Scientist: The target is the regulatory protein RecX from Eubacteriales.

Target sequence: MVITSVEESKNSKDILLVYIDGSYSFSISREDYISLNLYEEKELTEEDVEYIKNTVNVRAAKYAAVKYLSLKQRSSGEVYGKLKREGYDGDVIEKAIEELQDMGYINDRVYARKFVNDRIKLKPKSVRMLKMELQNKGIEDEIIDEVLREVDQDDEEIALRLISKKFGRYDLRDEKVQKKAYTFLCGRGFSYNLASKVINRIIKEK

Starting minibinder sequence: GKPRNILGLEVEFFEDDDGSLAIRLRRGDRVAVVSSADPEAYYSLLFFLYRAEERQEDARDAERLARLAGLEQ

A model of the two together, with the target as the first chain:
Amino acid sequence: MVITSVEESKNSKDILLVYIDGSYSFSISREDYISLNLYEEKELTEEDVEYIKNTVNVRAAKYAAVKYLSLKQRSSGEVYGKLKREGYDGDVIEKAIEELQDMGYINDRVYARKFVNDRIKLKPKSVRMLKMELQNKGIEDEIIDEVLREVDQDDEEIALRLISKKFGRYDLRDEKVQKKAYTFLCGRGFSYNLASKVINRIIKEK
Amino acid sequence: GKPRNILGLEVEFFEDDDGSLAIRLRRGDRVAVVSSADPEAYYSLLFFLYRAEERQEDARDAERLARLAGLEQ
């Protein structure tokens, strides 16, 4: 096998796209390309290419991932997106994440639990909205459902508290106030039926 | 996670009772725990351990890397 051409990644000068025998083979860091003495016209065995893909490139992806993790807690989905944007191959990223999960550097269950608990404390939302946001973080539904069951959030009670706090000084009988209260609850992911129930309940108590 | 050796320490990643991430370091009878409840300490240690572990892996792969780099005769 012969390296026939090399291109820079669109999103990072530090990632090179390597072509072998005229076909794309792998992305590699510029540092590793140089350190391994790779160059156009160099002959590589199948074993060399496998080693580069499965060992060298996975290690580089793990280092990049852990550097990203050192800034703050990240989900596996956030790590995947970051590395994919930098130009790493998807299969390399997947193996890197699997190994980091096995090693304990990535833990989506703990991430999801902290995410939900922070939202309950600082910016309450419906269970439906919390699930959607965690899915966008790339967390498996089984983990999401387990975490949300532990919290056992009462959406009606949360919605009641939010309206009482945000709109307690206003008259919800006023049509303009009522529309703002609806928009507020729907923006937090509560259904129309639940938002209507909560608003009408507060009006009725006066 | 399962315990493993890094720089002569037994290292274990686990979820603490309060739901935080934690690292247990053990050498013989001495045990230390660093929790993500102190995020600066936790993430600094996490990065240090990963780099230390990476160097252990590199030493194990040194012969293959040297051959690819053209340093082996």

Colleague: All structures and binding effects discussed here are computed predictions rather than measurements.

Scientist: The first variant changes the binder from L to M at position 46 and from Y to F at position 50. What happens?

Colleague: Computed binding goes up sharply, and this becomes the running best. Both positions lie in the binder's helix. L46 rests against target Y105, while the longer M46 also reaches target L69 and S70. F50 stays against target K62, Y63, V66 and Y105, but gives up contact with L100 and M103 and a hydrogen bond to the Y63 backbone. A better nonpolar fit may be responsible, though neither substitution can be credited alone.

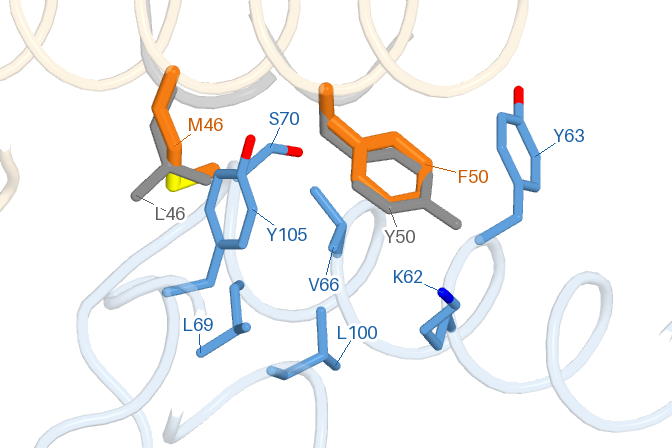
Binder L to M at position 46 and Y to F at position 50, with old side chains gray, new ones orange, and target residues including Y63, L69, S70 and Y105 blue. Each close-up shows one of several predicted models, with close polar atoms joined by dashes; the discussion ignores those that don't recur across predictions.

Scientist: On that background, what about F to V at position 47?

Colleague: Predicted binding is about the same, so F stays. In the helix, F47 lies against target Y63 and V66, whereas the smaller V only grazes V66 and S70. The ring's contacts seem to contribute little.

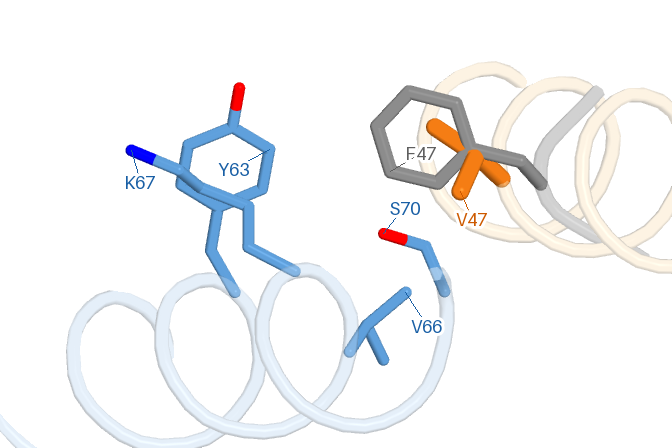
Binder F to V at position 47, beside target Y63, V66, K67 and S70.

Scientist: And S to D at position 20?

Colleague: That is predicted to improve binding, and it joins the running best. S20, in the binder's third strand, has no lasting contact with the target. D20 forms a salt bridge with target K114, so the gain probably comes from giving that positive charge a partner.

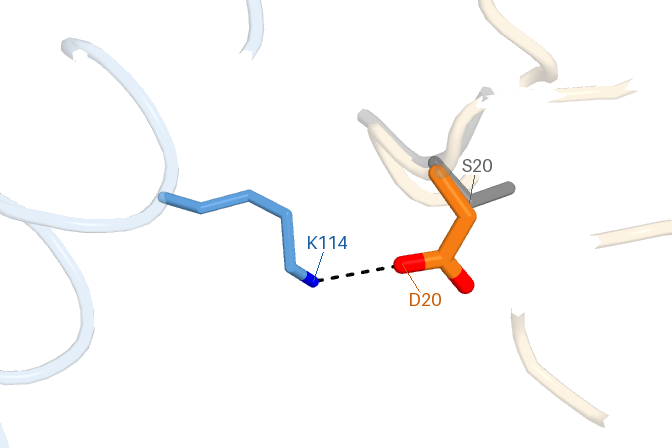
Binder S to D at position 20, with target K114.

Scientist: How does F to M at position 50 fare?

Colleague: It underperforms badly in silico, and F is kept. M touches the same target residues, K62, Y63, V66 and Y105, but the hydrogen bond from its backbone to Y105 is gone. Binder Y43 also loses its contact with target K72 and its hydrogen bond to the target Q73 backbone. A flexible chain may seat the helix less well than a broad, rigid ring.

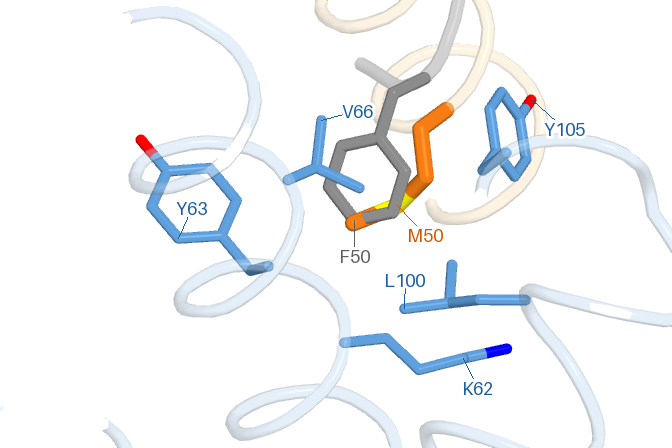
Binder F to M at position 50, among target K62, Y63, V66 and Y105.

Scientist: What does K to L at position 2 do?

Colleague: Computed binding hardly moves, and the running best stands. Neither side chain at this binder loop position holds a contact with the target, which fits the lack of effect.

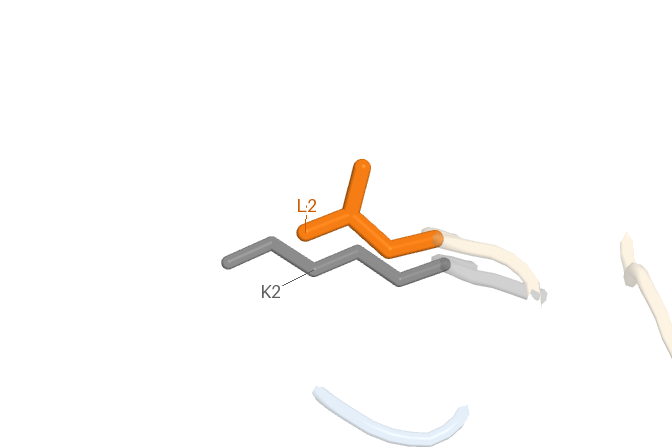
Binder K to L at position 2, with no target residue near enough to draw.

Scientist: With binder D20 now present, what comes of F to V at position 47?

Colleague: The variant is level with the running best in silico and is not carried forward. The ring's packing against target Y63, V66 and K67 gives way to glancing contact with V66 and S70. Again, a residue can sit in the interface without appearing essential to it.

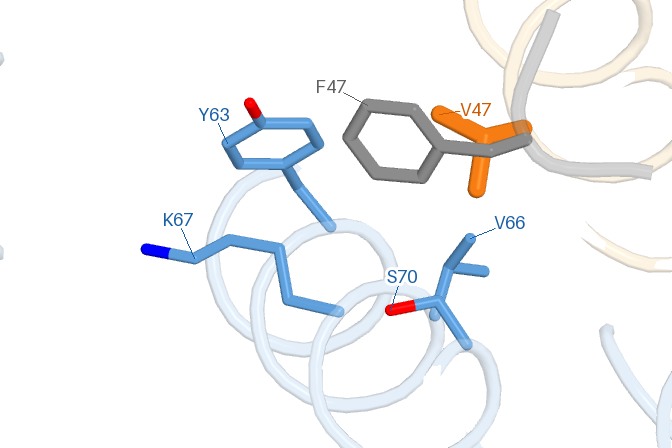
Binder F to V at position 47, near target Y63, V66, K67 and S70.

Scientist: What about E to K at position 15?

Colleague: That is expected to hurt binding, so E remains. From the binder's second strand, E15 touches target V110 and forms a salt bridge with target R113. K still touches V110 but puts a positive charge beside R113, probably turning attraction into repulsion.

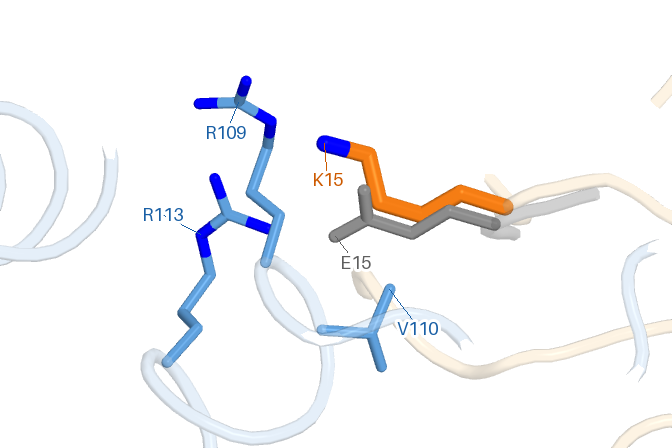
Binder E to K at position 15, with target R109, V110 and R113.

Scientist: And F to L at position 50?

Colleague: Computed binding falls steeply, and F stays. L keeps the same target partners and even the hydrogen bond from its backbone to target Y105, so loss of that bond cannot explain both this result and the one for M. In both variants, binder Y43 and L21 lose contacts around target K72 and Q73. The aromatic ring may help position the wider interface.

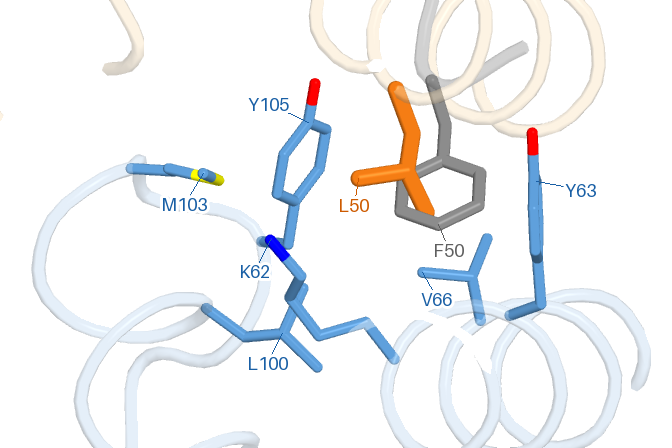
Binder F to L at position 50, among target K62, Y63, V66 and Y105.

Scientist: What is the effect of A to H at position 69?

Colleague: Predicted binding is essentially unchanged, and A is retained. At the far end of the binder's helix, A69 only brushes target S35, L36 and N37. H settles against S35 and L36 and hydrogen bonds to the S35 backbone, but these added contacts bring no evident benefit.

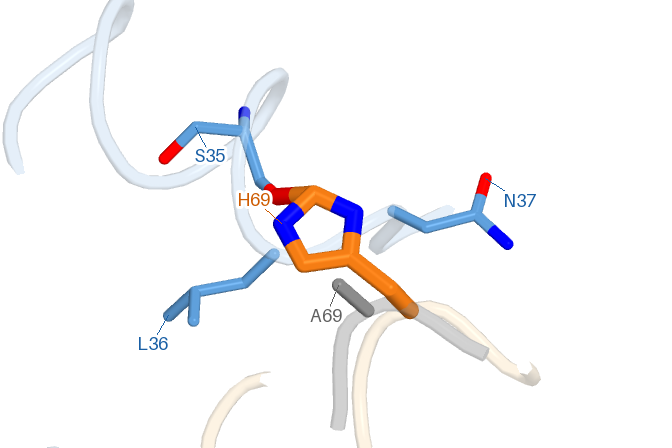
Binder A to H at position 69, beside target S35, L36 and N37.

Scientist: How about A to M at position 69?

Colleague: It is predicted to impair binding and is set aside. M makes fuller contact than A with target S35, L36 and N37, yet neighboring binder L68 comes away from target L36. The new side chain may gain its packing at the expense of a more useful contact.

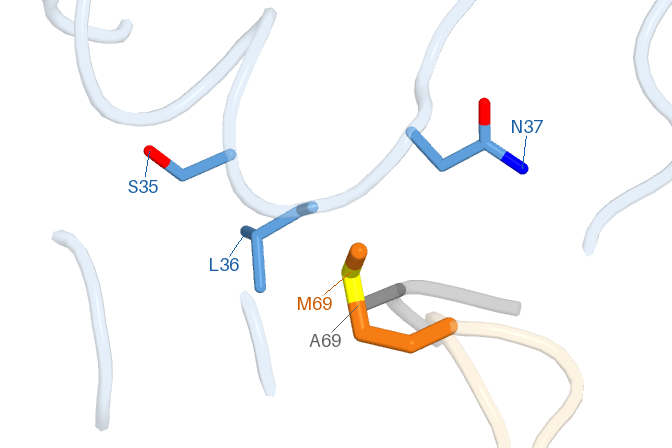
Binder A to M at position 69, with target S35, L36 and N37.

Scientist: What happens with D to E at position 58?

Colleague: This variant outperforms the running best in silico and takes its place. In the helix, D58 forms a salt bridge with target R59. The longer E58 lies against R59 instead, while binder D61 picks up a salt bridge to it and a hydrogen bond to target Y51. Binder L21 also gains contact with target N107. The benefit may come from this rearrangement, since the charge at position 58 is the same.

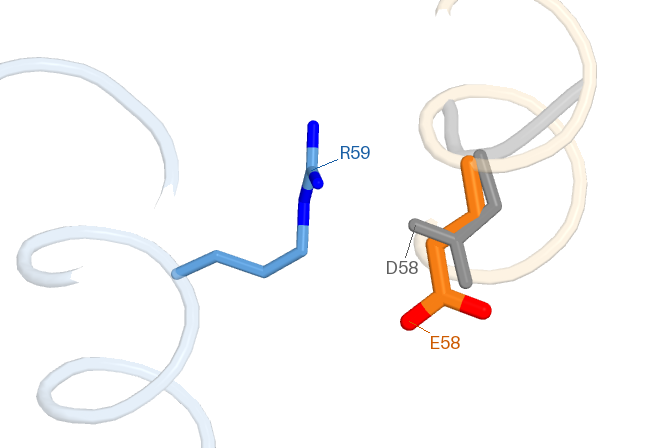
Binder D to E at position 58, with target R59.

Scientist: And F to R at position 47?

Colleague: It is expected neither to help nor to hurt, so F stays. R keeps contact with target V66, leaves Y63 and K67, and hydrogen bonds to the target S70 backbone. Binder M46 loses target L69 and S70, while binder E54 gains a salt bridge with target K62. The gains and losses may roughly cancel.

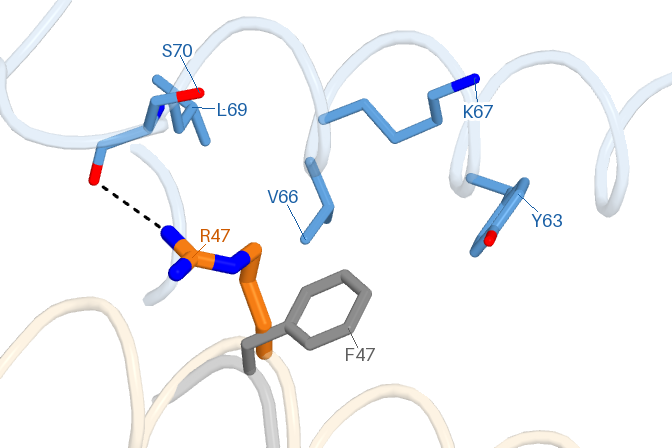
Binder F to R at position 47, near target Y63, V66, K67, L69 and S70.

Scientist: What does A to I at position 69 give?

Colleague: Computed binding goes down, and A is kept. In the running best, A69 touches target L36 and its backbone hydrogen bonds to target N37. I69 retains only the L36 contact. Binder L68 loses target L36, as it does with M69, and binder D61 and L65 lose interactions with target Y51. Since H is tolerated, the likelier problem is disturbance of the neighbors rather than size alone.

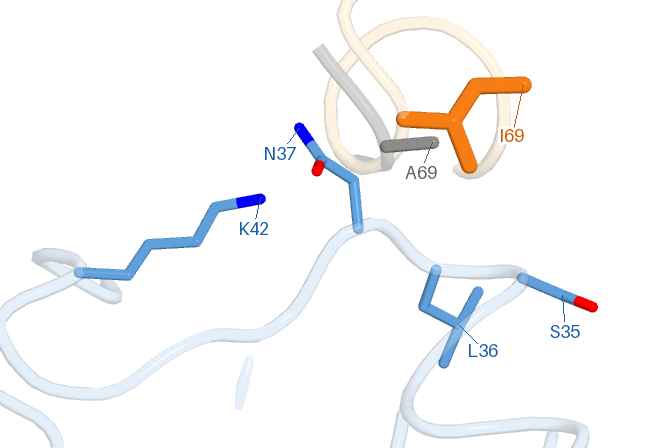
Binder A to I at position 69, beside target S35, L36, N37 and K42.

Scientist: What about G to E at position 19 together with E to R at position 57?

Colleague: The pair is predicted to impair binding, and neither is adopted. In the third strand, binder G19 has only slight contact with target V110 and K114, whereas E19 forms a salt bridge with target R113. In the helix, binder E57 pairs with target R59 and K62; R57 loses those bridges and brings a like charge near K62. That repulsion plausibly outweighs the new pairing, but the substitutions are not tested separately.

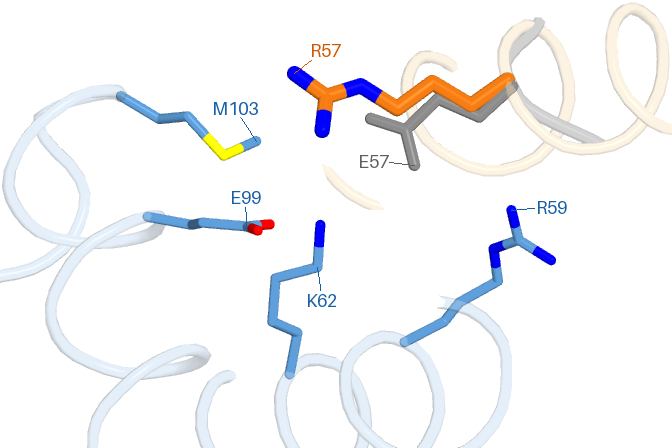
Binder E to R at position 57, with target R59, K62, E99 and M103.

Scientist: And F to Y at position 47 with E to M at position 58?

Colleague: Computed binding holds steady, leaving the running best as it is. Binder Y47 touches and hydrogen bonds to target Y63 but gives up V66 and K67. Binder M58 lies against target R59 just as E does. Reach may matter more than charge at position 58, although the two substitutions could be offsetting each other.

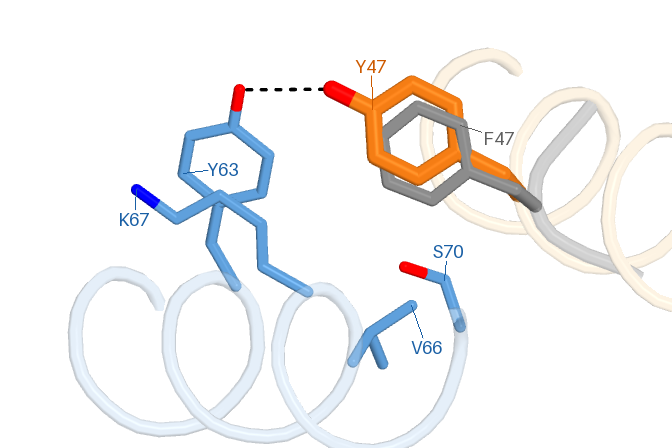
Binder F to Y at position 47, beside target Y63, V66, K67 and S70.

Scientist: How does F to P at position 50 turn out?

Colleague: It is expected to hurt binding severely, so F remains. P touches target V66 and Y105 but loses K62, Y63 and the hydrogen bond from its backbone to Y105. Binder F47 also leaves target Y63 and V66, and binder L21 leaves target Q73. Like M and L, P lacks an aromatic ring, and having no backbone NH, it may distort the helix as well.

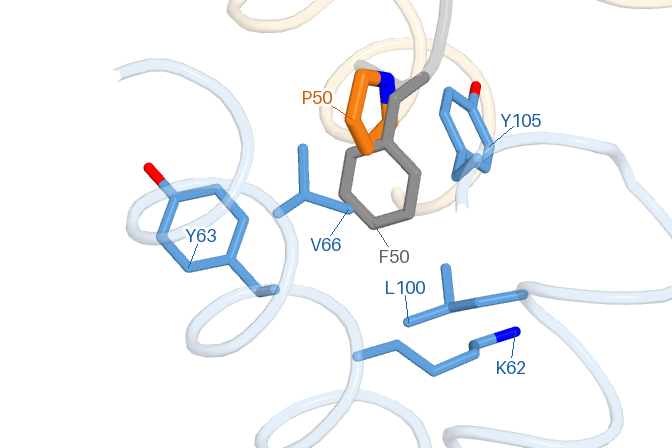
Binder F to P at position 50, among target K62, Y63, V66 and Y105.

Scientist: What follows from R to W at position 4 plus F to S at position 13?

Colleague: That variant underperforms in silico and is dropped. In the binder's first strand, W4 still touches target M103 but lacks the hydrogen bonds R4 makes to the M103 backbone and to target Y105. In the second strand, F13 covers target G104 and Y105; S13 keeps G104 and bonds to the M103 backbone but no longer reaches Y105. Binder F50 and E53 lose their hold on Y105 too. Disruption around that target ring is a likely cause, though the share of each substitution is unknown.

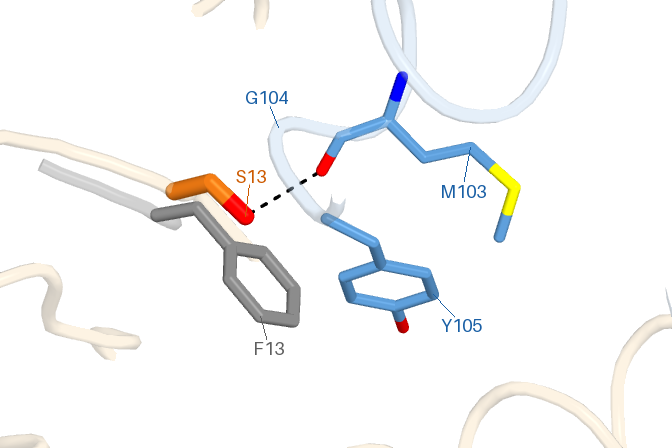
Binder F to S at position 13, with target M103, G104 and Y105.

Scientist: And F to L at position 13 with F to R at position 47?

Colleague: There is no appreciable change in predicted binding, and neither is carried forward. Binder L13 covers target G104 and Y105 as F does, suggesting that another sizable nonpolar residue can serve there. Binder R47 trades target Y63, V66 and K67 for packing and a hydrogen bond at target S70. Binder F50 and E53 lose their hydrogen bonds to target Y105, so those bonds seem dispensable here.

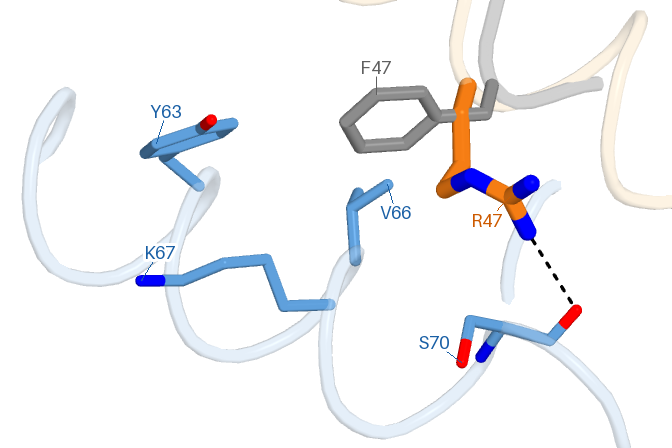
Binder F to R at position 47, beside target Y63, V66, K67 and S70.

Scientist: Which design ranks highest overall?

Colleague: The one combining S to D at position 20, L to M at position 46, Y to F at position 50 and D to E at position 58. Its predicted binding is far better than that of the start, and its interface is modelled with confidence.

Final sequence: GKPRNILGLEVEFFEDDDGDLAIRLRRGDRVAVVSSADPEAYYSLMFFLFRAEERQEEARDAERLARLAGLEQ

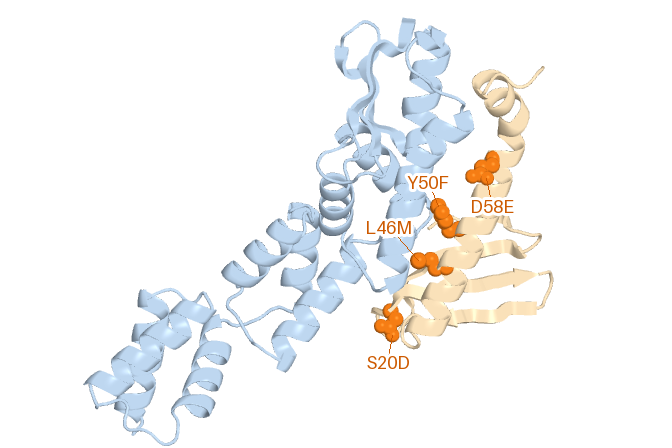
The whole final complex, with the target pale blue, the binder pale orange and side chains that differ from the start as orange spheres.

Scientist: So what does this target want from a binder?

Colleague: The predictions favor a nonpolar core around target Y63, V66 and Y105. That means aromatic F at binder position 50, accompanied by M46, with a sizable nonpolar residue at position 13 and R4 reaching target M103 and Y105. Binder Y43 and L68 are never varied, but their contacts slip in several variants with poorer computed binding, so they seem worth preserving.

Around that core, the predictions favor acidic binder residues facing the target's positive charges: E15 by R113, D20 by K114, E57 by R59 and K62, and E58 with D61 by R59. Binder position 47 tolerates varied side chains, and position 2 accepts K or L. The predictions argue against M, L or P at position 50, against M or I at position 69, where A suffices, and against positive charges beside target R113 or, less certainly, K62.